# A nanobody against an actinomycete acyltransferase domain

The target is a phospholipid/glycerol acyltransferase domain-containing protein from Actinomycetota.

Target sequence: MSERHPKSVDWAIKVQASRAGGVFYWAVRGLLRLTLLPWLRVTVEGIEHLDTPGPVILAPVHRSNLDSVVVACTARRRLRALGKESLFLHPIFAWVNAALGAIPVRRGEVDRQAMKAAQTIIADGAMMTVFPEGTRQSGDQVLGVFDGTTYLAHKTGAPIIPIGIGGTEAAMASGSKGIRRVRCSVVVGEPIAAPEGRMSQPQRHAFSEEVSAELQKVFDRAISLAAD

Starting nanobody, numbered sequentially along the chain: EVQLVESGGRLVRTGGSLRLSCAASGSISNILWIGWFRQAPGKEREVVALIYPSSRYTWHADFVKGRFTISRDNAKNTVYLQMNSLKPEDTAVYYCAARVSSARYTYWGQGTQVTVSS

The predicted pose of the binder on its target:
């Protein structure tokens, strides 16, 4: 009998660096590319921007649990992301989530350890998904950008790549029990340069507005592509 | 249209130093990133170091940290890679590469051979 406690950030990073973790990631992503993406008839625009080398922050819209999967299967590079600490309680699920690129994050408070880990992982040259809206939203409007996204870009110098995703809300709506076969789309925007130096409050606001506007542009295009 | 011309590759001894240059010309007004890649025989091309001009951040791969330094001379539109403490595993063709705004592809130079002898 062992007491269950969440696996740490450092543990998750070790799993991701392991050979077994890497093989598992590529196998699962390969399977999903061959099954899920064709089944949803996913179309992609701007895929060349996902070949940006070095540290990158991917900033997709978030309307469905499918979004992270669809983005990861579109990218050629291995993706990392932040995941709920509760996913790291059971040893087997913890290993699976870590191998798939998730880093545990505590809920309900500022998680300095998780943000520091994210900053380090990005600075080491990783491509990390950070949902700029903070939580899953509904509808066709981008209403704001979570401060953590712009903070990471500023601290690491990594560009932000906005990503619009269409159709996934219809395919797997919040609270649904399954996935409907609905055309989906991914529109990858041009990288947005991180601002240099210290930013005043007006400069931080302006940067967030720029990210939000570019995210809305790719979201609008993705919605249009999915409706075709 | 961006033209990248590398120079400076040669044979050096283990522990030696070398500086590579990449002269950029053409439509270079909005470079998203520019940097150095390398490809050893039979291996995949890998990123060595990058500059993101608008944020002025530089990034170096872990296998070269503390040994290689990327820099840029805006007046000459030239990017440098200072390579110190060279090891035989650094032997490769080194490519300068850049991406400009709205381009669908990465522009590559012709490459310059660096050989590090034991």
């Amino acid at each position: 009998m062992s007491e269950r406690h969440p696996k740490s950030v450092d543990w998750a990073i070790k799993v991701q660096a392991s050979r077994a973790g890497g093989v598992f990631y590529w196998a699962v992503r390969g399977l999903l590319r061959l099954t899920l993406l064709p089944w949803l008839r996913v179309t992609v625009e701007g895929i060349e921007h996902l070949d940006t080398p070095g540290p990158v922050i991917l900033a997709p819209v978030h309307r469905s649990n499918l979004d992270s999967v669809v983005v990861a299967c579109t990218a050629r590079r291995r993706l990392r992301a932040l995941g709920k600490e509760s996913l790291f309680l059971h040893p087997i699920f913890a290993w699976v989530n870590a191998a798939l690129g998730a880093i545990p994050v505590r809920r309900g408070e500022v998680d300095r350890q998780a943000m520091k880990a994210a900053q380090t992982i990005i600075a080491d040259g990783a491509m990390m998904t950070v949902f700029p809206e903070g939580t899953r939203q509904s509808g066709d409007q981008v209403l704001g950008v979570f401060d953590g996204t712009t903070y990471l870009a500023h601290k690491t110098g990594a560009p932000i790549i906005p990503i619009g995703i269409g159709g996934t809300e219809a395919a797997m709506a919040s609270g649904s029990k399954g996935i409907r076969r609905v055309r989906c789309s991914v529109v990858v925007g041009e990288p947005i340069a991180a601002p240099e130096g210290r930013m005043s409050q007006p400069q931080r606001h302006a940067f967030s507005e720029e990210v939000s506007a570019e995210l809305q542009k790719v979201f609008d295009r993705a919605i249009s592509l999915a409706a075709d | 249209e961006v033209q990248l011309v590398e120079s400076g590759g040669r044979l050096v001894r283990t522990g030696g130093s070398l500086r590579l240059s990449c002269a950029a010309s053409g439509s270079i007004s909005n470079i998203l990133w520019i940097g150095w890649f390398r490809q050893a025989p039979g291996k995949e091309r890998e990123v060595v170091a990058l500059i993101y001009p608008s944020s002025r951040y530089t990034w170096h791969a872990d296998f070269v940290k503390g040994r290689f330094t990327i820099s840029r001379d805006n007046a000459k539109n030239t990017v440098y890679l200072q390579m110190n403490s060279l090891k035989p595993e650094d032997t490769a063709v080194y490519y300068c590469a850049a991406r400009v705004s709205s381009a669908r592809y990465t522009y590559w130079g012709q490459g310059t051979q660096v050989t590090v002898s034991s």

All structures and effects on binding described here come from computational prediction, with none measured at the bench.

## CDR3 and CDR2 along the target backbone

The first design makes the swap R99Y in the binder's CDR3, and predicted binding is weaker than for the starting nanobody, our initial reference. The arginine hydrogen bonds to the backbone of target E48, whereas with tyrosine the nanobody has no reliable placement on the target. Losing that bond may matter in this setting, but the structure is too uncertain to say.

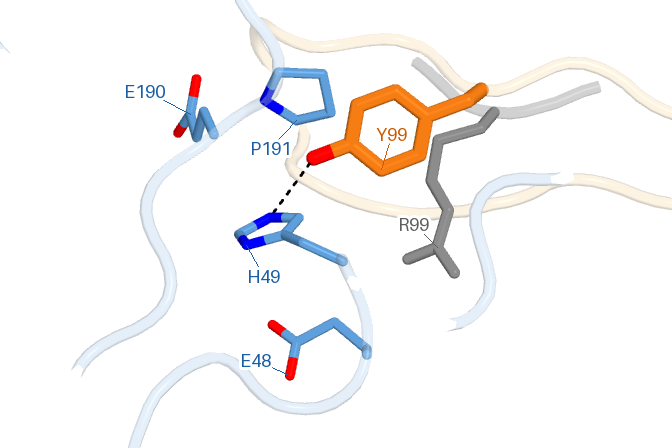
R99Y near target E48, H49, E190 and P191, with the old side chain in gray, the new one in orange and target residues in blue. The close-ups each come from a single predicted structure, whose polar contacts are dashed; only those that persist from model to model count as bonds in the text.

S102K, also in CDR3, is predicted to be very harmful. In the reference, the backbone of binder S102 hydrogen bonds to target E190; after the swap, the binding mode is uncertain. Lysine offers the same backbone groups and might seem a good partner for a glutamate, so the contact alone does not explain the result. Perhaps the loop cannot accommodate so long a side chain.

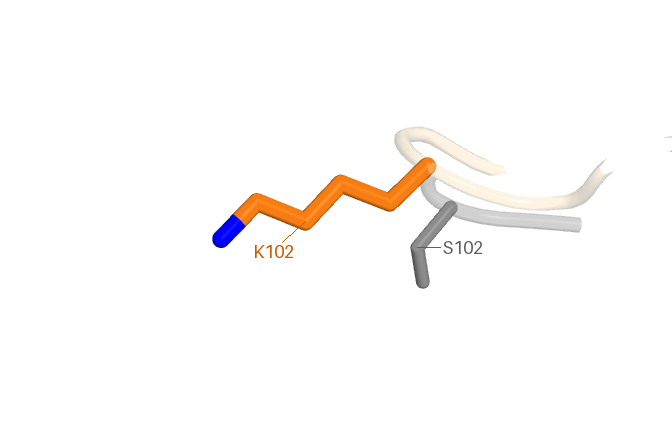
S102K with the old binder overlaid on the new pose and no target residue near enough to draw.

In CDR2, Y52N is expected to reduce affinity sharply. The binder's tyrosine rests against target P159 and hydrogen bonds to the backbone of target P53 and P55. Asparagine can form hydrogen bonds too, but it is shorter and has no ring to lay against a proline, which may be why no convincing complex emerges. The starting nanobody remains the reference.

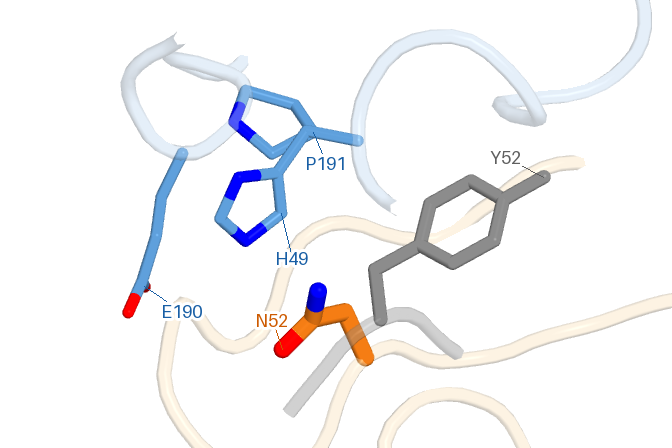
Y52N with target H49, E190 and P191, the old binder superimposed on the new pose.

## CDR1 and CDR3 around target P191

With L32F in CDR1, predicted binding is much stronger. The leucine touches only target P191, while phenylalanine keeps that contact and reaches target P159, I192 and A193. A broad, flat ring probably covers this largely nonpolar patch of loops better than a branched side chain can. Elsewhere, binder V47 in the framework now meets target P53, and binder S102 gains a hydrogen bond to target E190. This design becomes the reference.

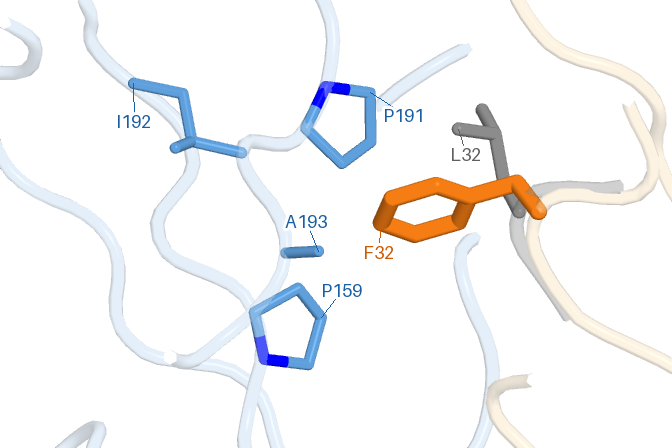
L32F beside target P159, P191, I192 and A193.

Adding S101L in CDR3 is predicted to be harmful. Neither serine nor leucine holds a steady contact with the target here, but binder F32 loses target I192 and A193, and binder V47 loses target P53. The cost therefore looks indirect, as though the bulkier residue changes how the nanobody sits. The serine stays.

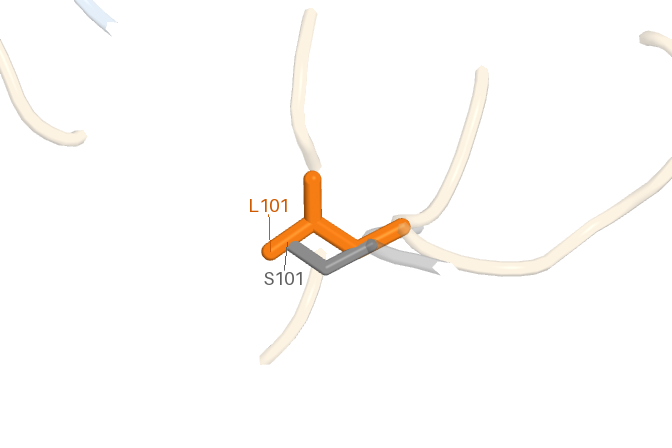
S101L in close-up, with no target residue within drawing range.

The next design makes R99Y on the L32F background, and the swap is predicted to be highly advantageous. The arginine's hydrogen bond to the backbone of target E48 disappears, as does a bond from binder S102 to target E190, and the tyrosine only grazes target H49 and P191. These contacts do not account for the gain. Still, L32F is the only difference from the first design, so the effect of R99Y depends on position 32, possibly because phenylalanine anchors the nanobody well enough to make the arginine's bond dispensable. L32F/R99Y is now the reference.

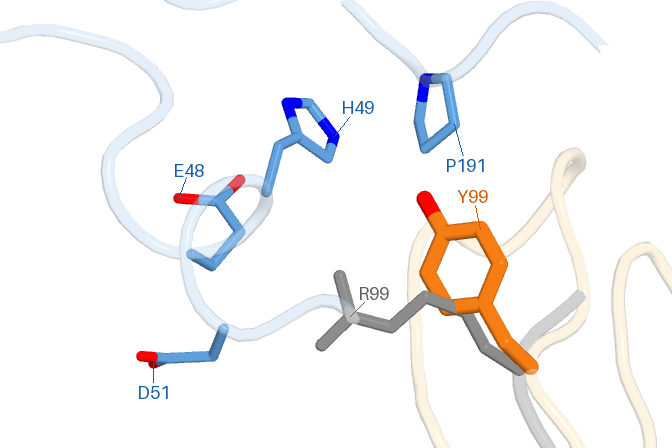
R99Y shown with target E48, H49, D51 and P191.

## The CDR2 face and the CDR3 edge

L50K in CDR2 is predicted to be severely damaging. The leucine lies against target P53, a loop proline that also touches binder W33, F37 and V47. With lysine, the nanobody cannot be placed with confidence. A likely reason is that a charged group in this hydrophobic cluster would give up water and get nothing back from the proline.

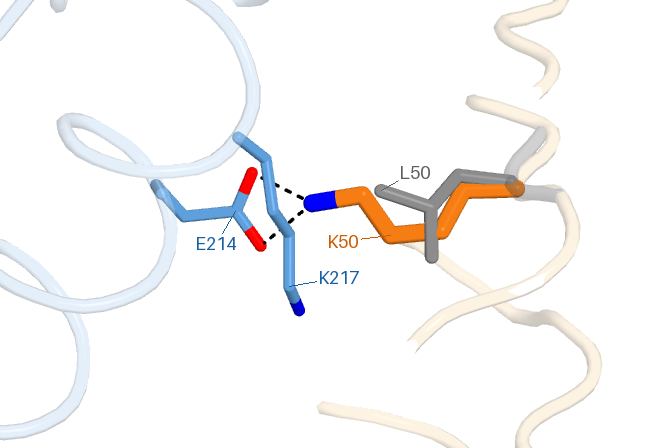
L50K with target E214 and K217, the old binder laid over the new pose.

Back in CDR3, Y99N is expected to reduce affinity. The tyrosine's glancing touch on target H49 and P191 gives way to an asparagine with no persistent target contact. The ring may contribute more than its light contacts suggest, perhaps by filling space or supporting the loop, and it is retained.

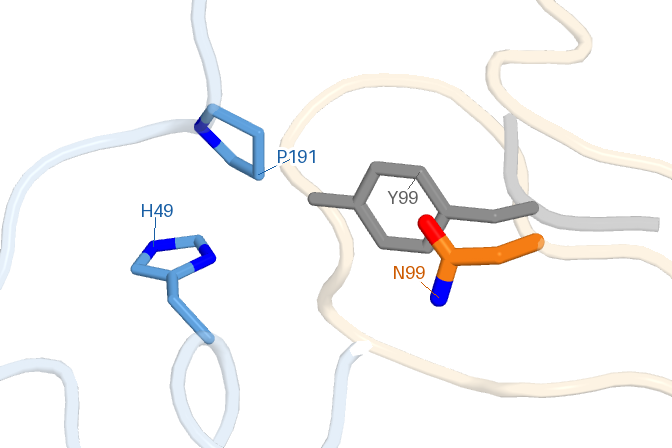
Y99N next to target H49 and P191.

Predicted binding is far weaker with W59K in CDR2. The tryptophan spreads across target G54, P55 and G125 and hydrogen bonds to the backbone of target A123, while the lysine design finds no dependable binding mode. Glycines leave the main chain exposed, giving a surface that should suit a flat indole much better than a flexible, charged chain. The acidic target D124 sits beside this patch, but its presence does not rescue the lysine.

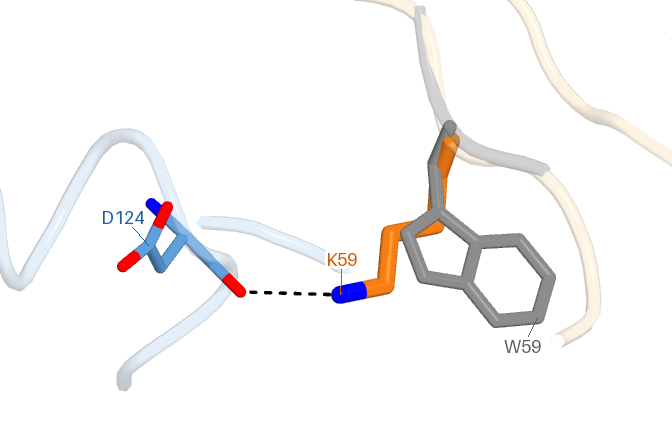
W59K and target D124, with the old binder superimposed on the new pose.

At the same position, W59S is predicted to be very harmful. Again the placement of the nanobody is uncertain. Serine has a hydrogen bond donor but is too small to span target G54, P55 and G125. Since a long charged residue and a small neutral one both fare badly, loss of the indole is the simplest shared explanation.

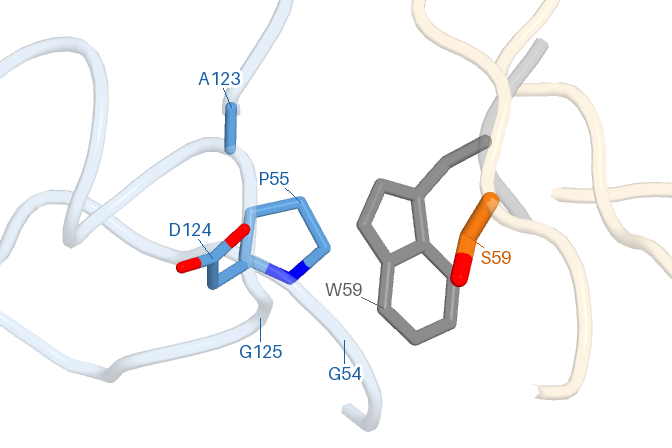
W59S among target G54, P55, A123, D124 and G125.

R104K in CDR3 is predicted to be harmless, leaving binding about where it was. Both arginine and lysine lie against target E190 and form a salt bridge with it. A positive charge on a long side chain seems sufficient, with no special need for the guanidinium group. As the swap brings no clear gain, the reference keeps R104.

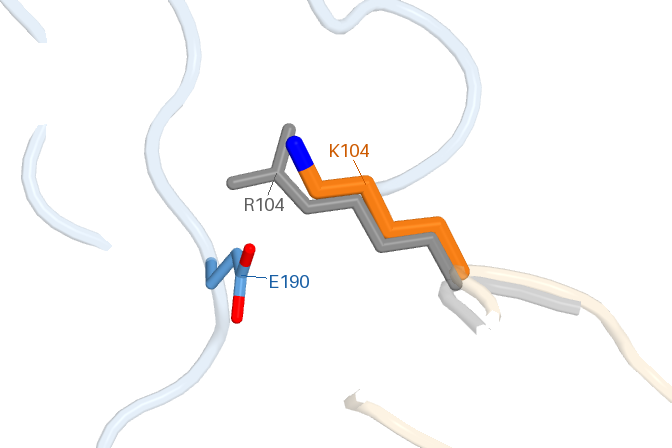
R104K alongside target E190.

## Side chains near target P159, P191 and P53

The CDR2 swap Y52L is expected to reduce affinity greatly. In the current reference, the tyrosine still sits against target P159, though the backbone hydrogen bonds of the starting complex are no longer evident. Leucine preserves nonpolar character, yet gives no well-defined complex. Hydrophobicity alone appears insufficient, which points to the shape or reach of the tyrosine.

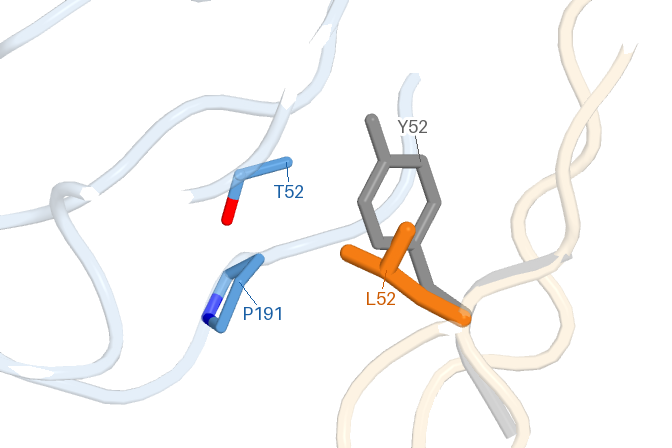
Y52L with target T52 and P191, the old binder overlaid on the new pose.

Y52G removes that side chain altogether and is predicted to be highly damaging. Nothing remains of the ring that meets target P159, and the nanobody's position is again unresolved. Glycine may also loosen CDR2, but the missing aromatic side chain is what it has in common with asparagine and leucine.

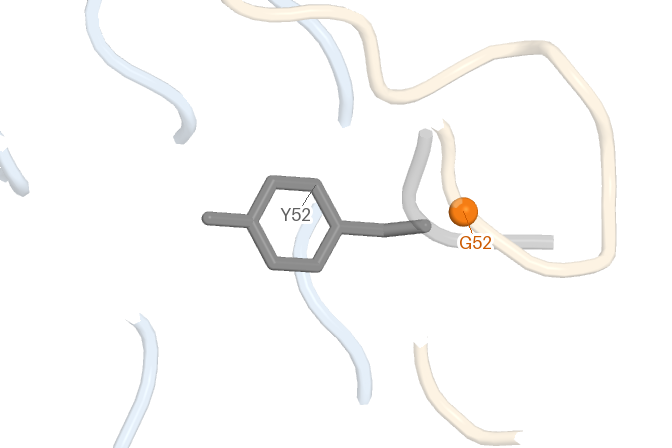
Y52G with the old binder laid over the new pose and no target residue close enough to show.

With S101Y in CDR3, predicted binding is weaker. The serine only brushes target E190, whereas tyrosine presses against target E190 and P191 and hydrogen bonds to the latter's backbone. The contacts look richer and so leave the loss unexplained. Both leucine and tyrosine do worse than serine here, suggesting that bulk carries a cost, perhaps in loop shape, that new contacts do not repay.

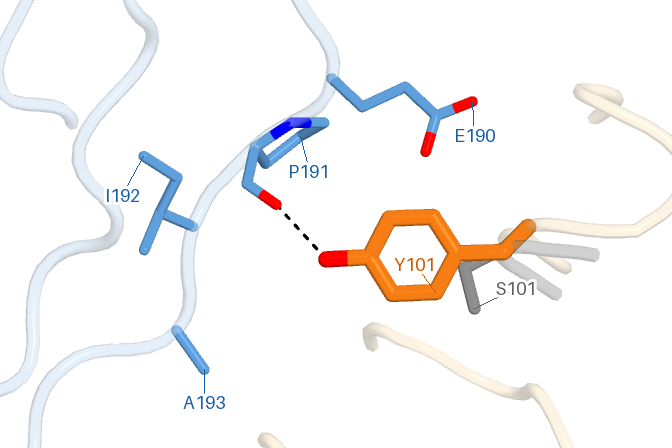
S101Y near target E190, P191, I192 and A193.

W33P in CDR1 is predicted to be severely harmful. The tryptophan belongs to the cluster around target P53, while the proline meets target E48 in a different binding arrangement. Proline removes a large aromatic surface and also restricts the backbone, and this design cannot separate the two effects.

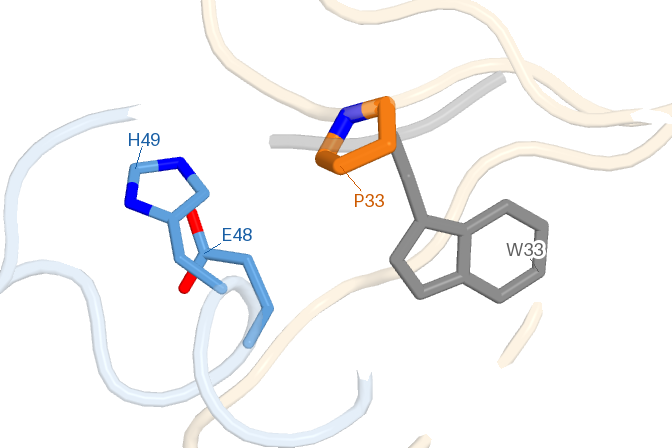
W33P with target E48 and H49, the old binder superimposed on the new pose.

Next door, F32S is expected to reduce affinity by a wide margin. The phenylalanine's contacts with target P159, P191, I192 and A193 vanish, and the nanobody sits differently, with the serine touching and hydrogen bonding to target E48. That polar contact is apparently a poor substitute for covering the nonpolar patch, consistent with phenylalanine also outperforming leucine.

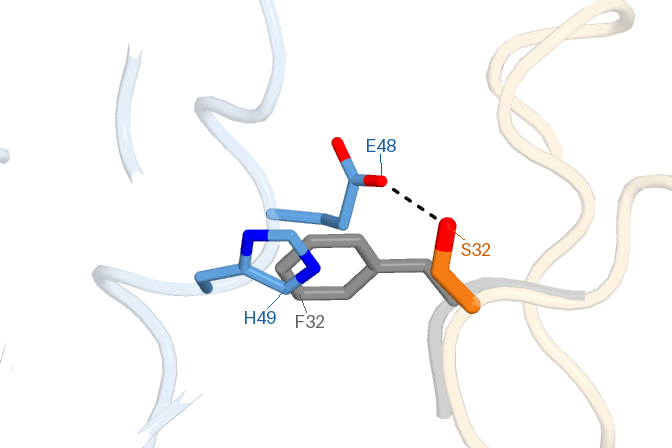
F32S with target E48 and H49, the old binder overlaid on the new pose.

## The interface as a whole

The best design overall is L32F/R99Y, with a confidently modelled interface and much stronger predicted binding than the starting nanobody.

Final sequence: EVQLVESGGRLVRTGGSLRLSCAASGSISNIFWIGWFRQAPGKEREVVALIYPSSRYTWHADFVKGRFTISRDNAKNTVYLQMNSLKPEDTAVYYCAAYVSSARYTYWGQGTQVTVSS

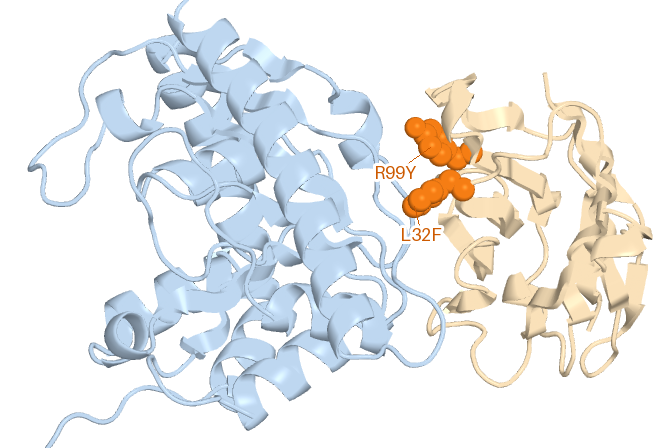
The whole final complex, with the target in pale blue, the binder in pale orange and the L32F/R99Y side chains as orange spheres.

The predictions favor aromatic and other nonpolar side chains laid against the target's proline- and glycine-rich loops. Binder position 32 does best with phenylalanine, covering target P159 and P191 through A193. Binder W33 and L50 gather around target P53, joined by framework residues F37 and V47, which are not varied here. Binder position 52 favors tyrosine against target P159, and position 59 favors tryptophan, which both covers target G54, P55 and G125 and bonds to the backbone of target A123.

In CDR3, the predictions favor tyrosine at binder position 99 once F32 is present, and accept either arginine or lysine at 104, opposite target E190. Salt bridges from binder R56 to target E196 and from binder K65 to target D124 also appear in the model, though no swap tests their worth. The changes to avoid, on these predictions, are a lysine in the cluster around target P53, larger residues in place of binder S101 and S102, and nonaromatic replacements for binder F32, W33, Y52, W59 and Y99.